User: The target is the Bacteroidota UPF0102 protein SAMN05660236_3067: MLTKYDHVVDKITIGKKGEQLAANFLMKKGFEIVMRNYRFKHAEIDLIIRRDDWLIFVEVKARSSTDFGEPEEFVDARKVNKMYEAAEEYIYATDWQGHIRFDIVSVKLGGEPVIEIFEDAIN

The starting nanobody is: QWQLVESGGGLVQAGGSLRLSCTASGFTLDGANVGWYRQTAGNEREWVAFIDDEDNLDYADSVKGRFTISRDNAKNTVYLQMNSLKPEDTAVYYCAAYSFTENRQSWGQGTPVTVSS

Folding the sequences together gives this model.
Amino acid sequence: MLTKYDHVVDKITIGKKGEQLAANFLMKKGFEIVMRNYRFKHAEIDLIIRRDDWLIFVEVKARSSTDFGEPEEFVDARKVNKMYEAAEEYIYATDWQGHIRFDIVSVKLGGEPVIEIFEDAIN
Amino acid sequence: QWQLVESGGGLVQAGGSLRLSCTASGFTLDGANVGWYRQTAGNEREWVAFIDDEDNLDYADSVKGRFTISRDNAKNTVYLQMNSLKPEDTAVYYCAAYSFTENRQSWGQGTPVTVSS
Repeated sequence: MLTKYDHVVDKITIGKKGEQLAANFLMKKGFEIVMRNYRFKHAEIDLIIRRDDWLIFVEVKARSSTDFGEPEEFVDARKVNKMYEAAEEYIYATDWQGHIRFDIVSVKLGGEPVIEIFEDAIN
Repeated sequence: QWQLVESGGGLVQAGGSLRLSCTASGFTLDGANVGWYRQTAGNEREWVAFIDDEDNLDYADSVKGRFTISRDNAKNTVYLQMNSLKPEDTAVYYCAAYSFTENRQSWGQGTPVTVSS
């Protein structure tokens, strides 16, 4: 039986692997990885990416192959508000003048990873 | 200071070979994601080849079996070996690198490749 420590380490490892796979996938799609793990106050944005005139703030949702059923794809309202605050700070600090979008990238780990982009999913 | 420089482009006959180099200065390519891309006039930049932080390789269908990406950490360089070149491979080739350790991505300036019939 796994201990509490083993469960916490497993979740951290899944999240880190998911972010790495998401970054690889996005880079192959021609996105520039502008920033990873951007933090402002109590908010964190997993990936900030750019392509053409679009700056995109990404939440990475990683899950293991042992997860059955449909995972919750939504980000709760408190997290969304914090993400908007962190994104606003980034936009201000960089003087970004183009379009912005908030996306979810879903990563199902195990065997061959399955990666899917949900564009504009955090409105 | 954070720079990528492509080299090795040029004019080559169809069926020939070229080896492109992408050399980093100011940061290490060890454990970086590195991709090769190409662009022709009036078209969007097209992904060609990729080597990830764990040295897993991937290629666009149009170049599979003809192009090989590799990493030489001692020289801080990623190569694109291009064999059996076709006129359709004529483009400006760019490399891009993202370092998880440095949390930064860079593009090179591009190196032109012309494949004549």

Reply: All structures and effects on binding here are model predictions, with no experiment behind them.

User: What does E54Q + Q105K do to the nanobody?

Reply: It is expected to make it a weaker binder. The changes remove a negative charge from CDR2 and add a positive one to CDR3. Neither this variant nor the start can be placed reliably on the target, so contacts offer no explanation. The start remains the template, the design on which changes are made.

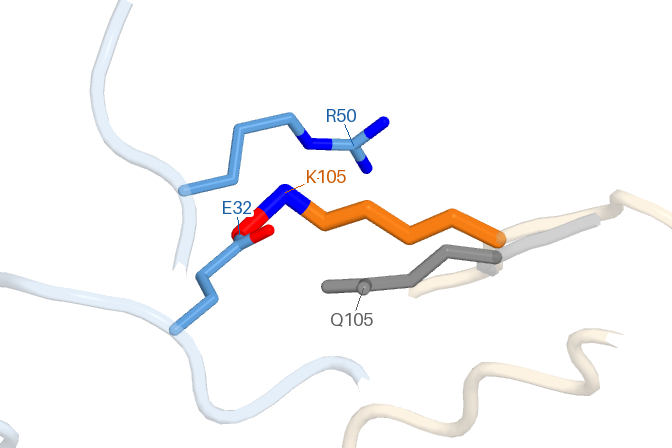
Q105K near target E32 and R50, with the old binder laid onto the new pose, the old side chain gray, the new one orange and target residues blue. Throughout, dashed lines are the polar contacts of just the one model drawn; the discussion ignores those that don't recur across predictions.

User: And E54D alone?

Reply: A weaker binder is expected. The side chain keeps its charge but is a carbon shorter, and there is still no trustworthy pose to interpret.

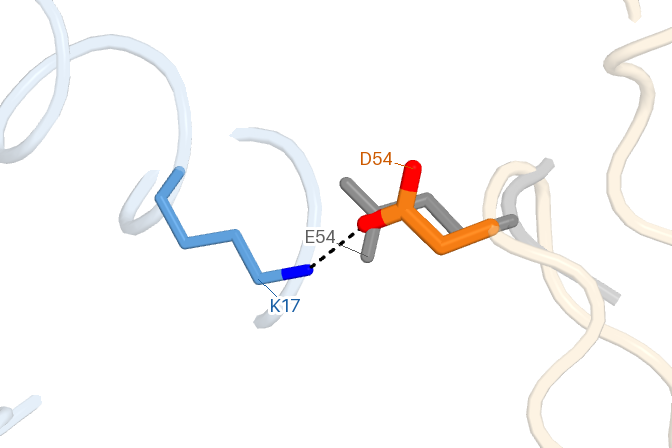
E54D beside target K17.

User: What about D52L, also in CDR2?

Reply: This too is expected to be a weaker binder. Trading the acid for a hydrophobic side chain leaves the binding mode unresolved.

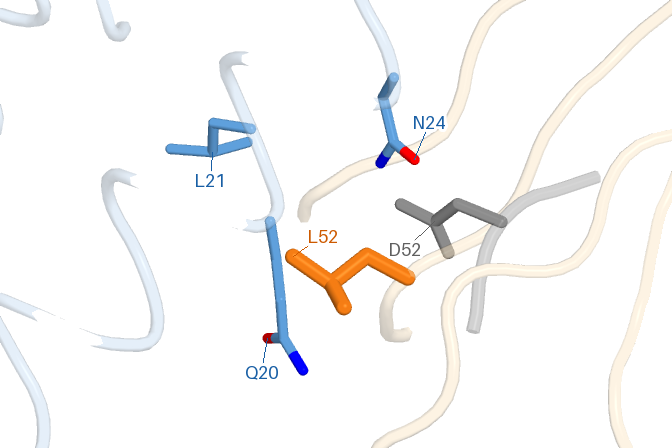
D52L with target Q20, L21 and N24.

User: How does D53N + E54D fare?

Reply: It is expected to be a far stronger binder and becomes the template. A defined pose appears, in which CDR2's N53 hydrogen-bonds to target Q20 and D54 forms a salt bridge with target K17, both in a helix. Since E54D alone did not help, the neutral amide at 53 probably makes the difference. Unlike aspartate, it can donate hydrogen bonds as well as accept them.

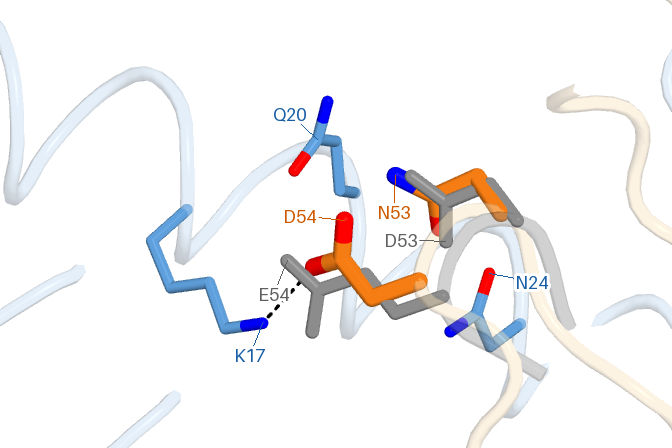
D53N + E54D with target K17, Q20 and N24.

User: What does D52T do on that template?

Reply: The variant is expected to be a weaker binder. Binder D52 hydrogen-bonds to target N24, whereas threonine only rests against it. The bond from N53 to target Q20 also goes, and these losses seem to outweigh a new one from the F100 backbone to target R36.

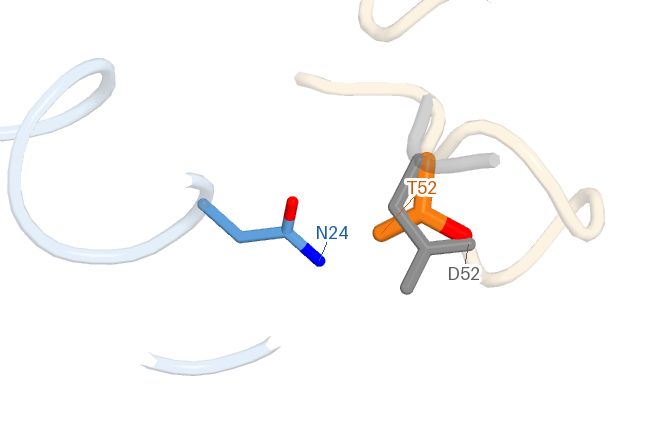
D52T beside target N24.

User: And N53E + Q105M?

Reply: The pair is expected to give a weaker binder. E53 only grazes target Q20, losing the hydrogen bond, and binder D52 loses its bond to target N24. In CDR3, M105 lies against target M27, E32 and I33 but lacks glutamine's bond to the I33 backbone. Binder N33 and D58 gain contact with target M27 and K28, respectively. This variant alone cannot separate the two changes.

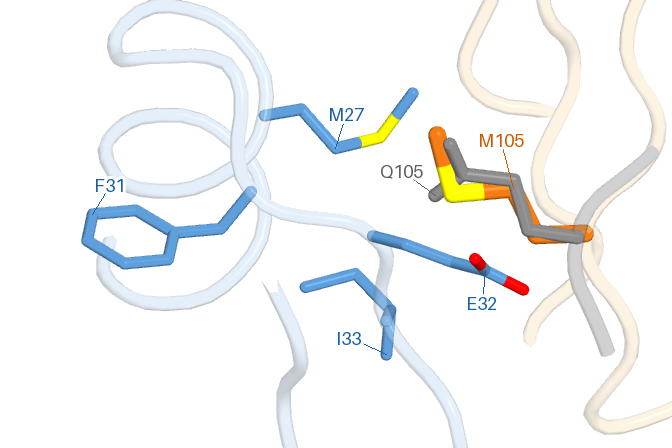
Q105M among target M27, F31, E32 and I33.

User: What about A97P + R104H in CDR3?

Reply: A far weaker binder is expected, with no reliable pose. In the template, A97 just brushes target M27 and R104 has no lasting contact, so direct contacts explain little. Proline might distort the base of the loop, though its effect is not isolated.

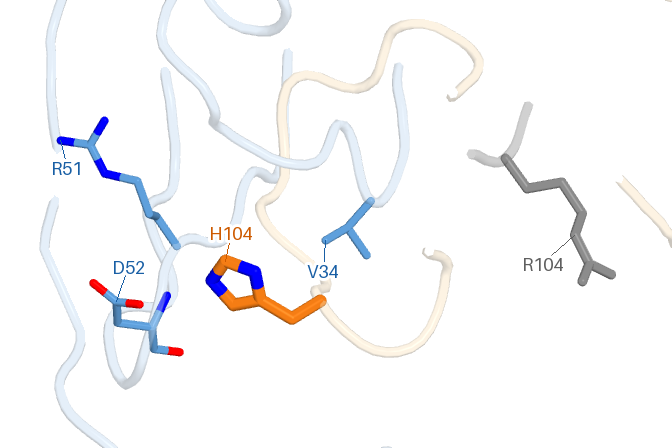
R104H near target V34, R51 and D52, with the variant laid onto the earlier design's pose.

User: How does Y98Q + F100W compare?

Reply: It is expected to be a much weaker binder. In the template's CDR3, Y98 sits against target M27, I33 and R36, and F100 against target Q20 and R36. With one ring removed and the other enlarged, the pose becomes uncertain, suggesting that at least one needs a close fit.

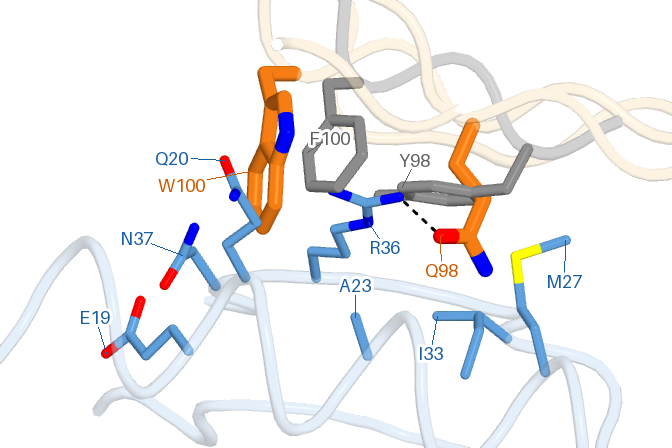
Y98Q + F100W with target residues including Q20, M27, I33 and R36.

User: What does N53E do by itself?

Reply: It is expected to yield a far weaker binder. The amide that bonds to target Q20 is gone, and no dependable pose remains. Aspartate and glutamate both fare worse than asparagine here, which suggests that this spot tolerates negative charge poorly.

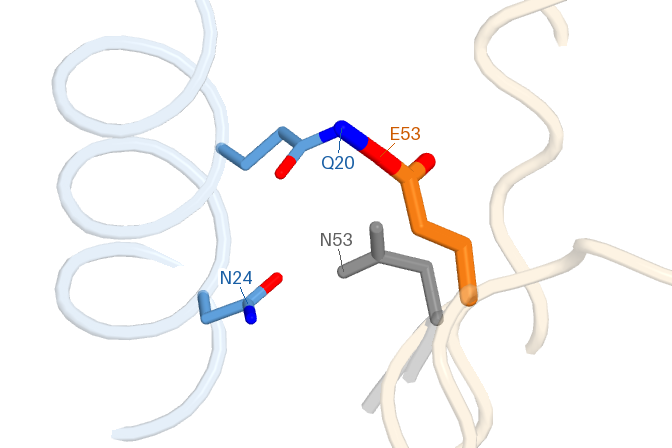
N53E near target Q20 and N24.

User: And Q105M by itself?

Reply: This variant is expected to be a stronger binder and becomes the template. Methionine gives up the hydrogen bond to the backbone of target I33 but nestles against that residue as well as M27 and E32. Binder N33 also gains contact with target M27. A flexible, nonpolar chain plausibly suits this largely hydrophobic patch between helix and strand.

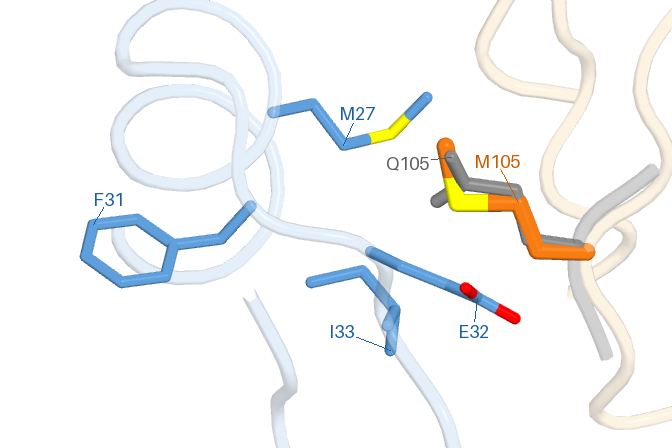
Q105M with target M27, F31, E32 and I33.

User: What follows from D58T + M105Y?

Reply: A far weaker binder is expected. D58 in CDR2 lies against target K28 and forms a salt bridge with it, while threonine hardly reaches it. Y105 touches the same residues as methionine. The lost charge pair is the visible difference, but tyrosine's bulk may also matter.

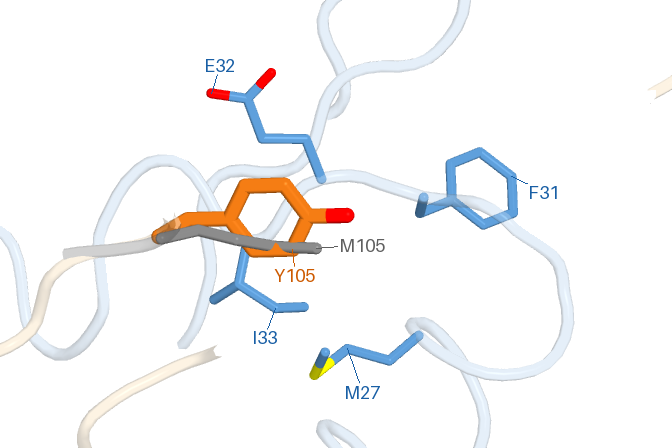
M105Y with target M27, F31, E32 and I33.

User: And N33V + D58Q?

Reply: That is also expected to be a far weaker binder, and its placement is uncertain. In the template, CDR1's N33 hydrogen-bonds to target N24 and touches M27. Valine's side chain cannot make that bond, and glutamine cannot form the salt bridge to target K28. Either loss could be responsible.

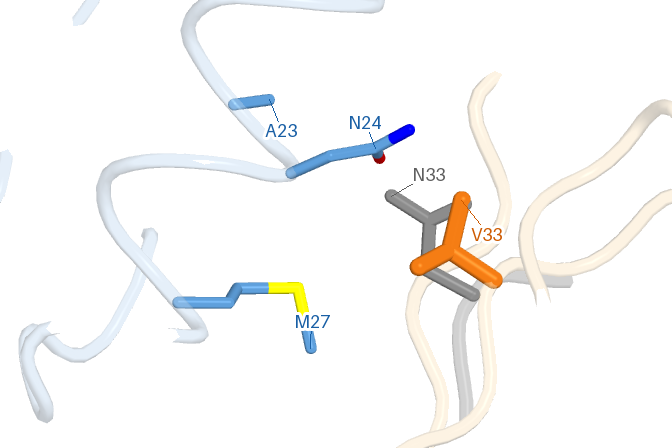
N33V near target A23, N24 and M27.

User: What about F50G + N103S?

Reply: The result is expected to be a much weaker binder. CDR2's F50 covers target N24, M27 and K28, and glycine keeps none of those contacts. CDR3's N103 rests on target M35 and R36 and bonds to the R36 backbone, whereas serine offers only a hydrogen bond to R36. Y98 also slips off target R36. Binder N33 and D52 close in on target N24, apparently without making up for the lost surface.

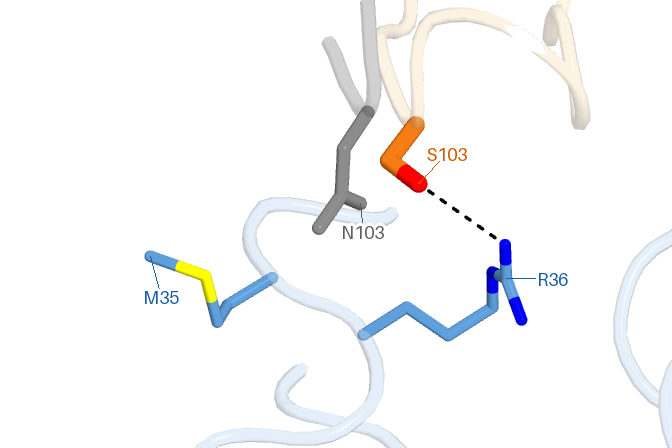
N103S beside target M35 and R36.

User: How does N33Y + F50Q do?

Reply: It is expected to be a far weaker binder. Y33 still touches target M27 but loses the bond to N24, Q50 only skims target N24 and K28, and M105 loses contact with target I33. A ring at 33 does not appear to substitute for the one at 50.

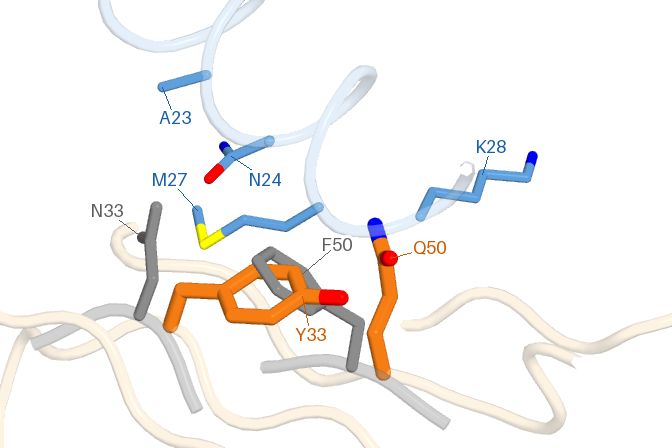
N33Y + F50Q with target A23, N24, M27 and K28.

User: And F50L + A96F?

Reply: Again, a far weaker binder is expected. Leucine retains contact only with target N24, and Y98 comes away from target R36. In exchange, CDR3's F96 presses on target M27, which alanine scarcely reached, and framework Y37 meets target G30. Every replacement of F50 fares badly, hinting that its broad ring matters, although each comes with a second change.

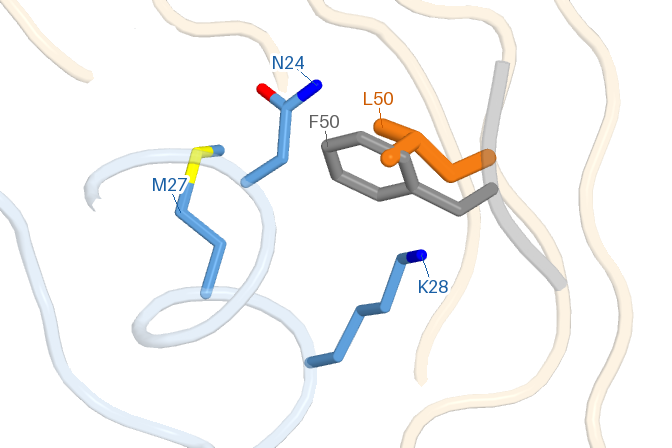
F50L with target N24, M27 and K28.

User: What does N33S + D54E do?

Reply: It is expected to give a stronger binder and becomes the template. Serine keeps the hydrogen bond to target N24 while giving up contact with M27. In the previous template, D54 only brushes target K17 and Q20, and the longer glutamate restores the salt bridge to K17. N53 also gains a bond to target N24. Better reach at 54 and a smaller residue at 33 may both contribute.

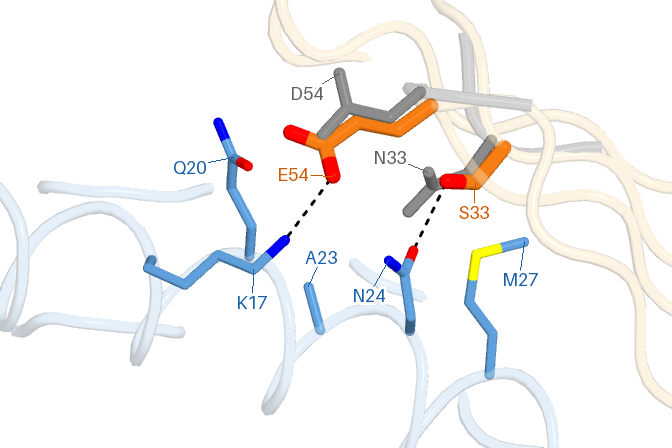
N33S + D54E with target K17, Q20, A23, N24 and M27.

User: And S33E + F100Y?

Reply: A far weaker binder is expected, with no settled pose. In the template, S33 bonds to target N24, while F100 fits against target Q20, A23 and R36 and bonds to R36 through its backbone. A larger, charged residue at 33 or an added hydroxyl at 100 could disrupt that fit.

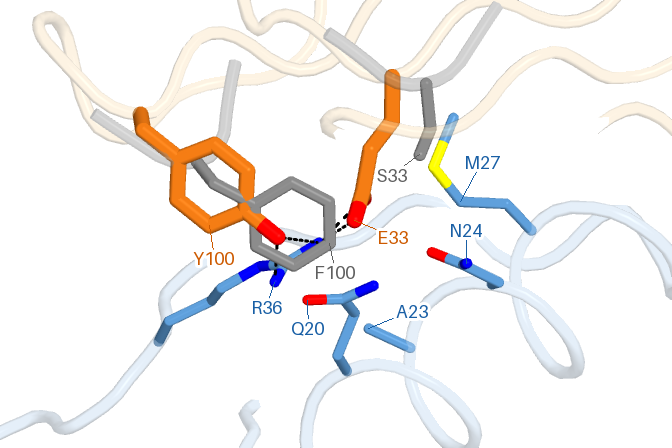
S33E + F100Y with target Q20, A23, N24, M27 and R36.

User: Which design ranks highest, and what does this target want from a binder?

Reply: The best carries N33S + D53N + Q105M, with position 54 back at its starting glutamate. It is expected to be a far stronger binder than the start, and its interface is predicted with confidence.

Its sequence is: QWQLVESGGGLVQAGGSLRLSCTASGFTLDGASVGWYRQTAGNEREWVAFIDNEDNLDYADSVKGRFTISRDNAKNTVYLQMNSLKPEDTAVYYCAAYSFTENRMSWGQGTPVTVSS

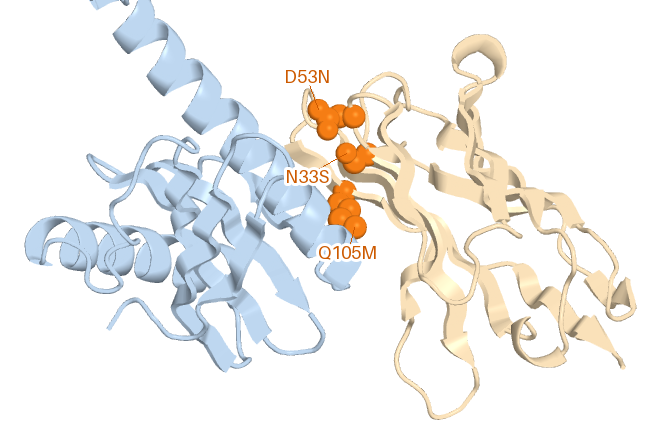
The final complex, with the target pale blue, the binder pale orange and side chains that differ from the start as orange spheres.

The predictions favor aromatic and hydrophobic side chains around target M27, supplied by binder F50, Y98 and a flexible M105, with framework Y37 bonding to the M27 backbone. Binder Y98, F100 and N103 hold target R36 through close contact and hydrogen bonds.

Along the target's helix, they favor compact, neutral hydrogen bonders: S33 for target N24, and N53 for target Q20 and N24. Acids fit opposite the lysines, with E54 facing target K17 and D58 facing target K28, which framework W47 also touches.

They disfavor an acid at binder position 53 and leucine or threonine at 52. Judging only from paired changes, they also argue against removing the rings at 50 and 98, enlarging F100, neutralizing D58 or placing proline at 97.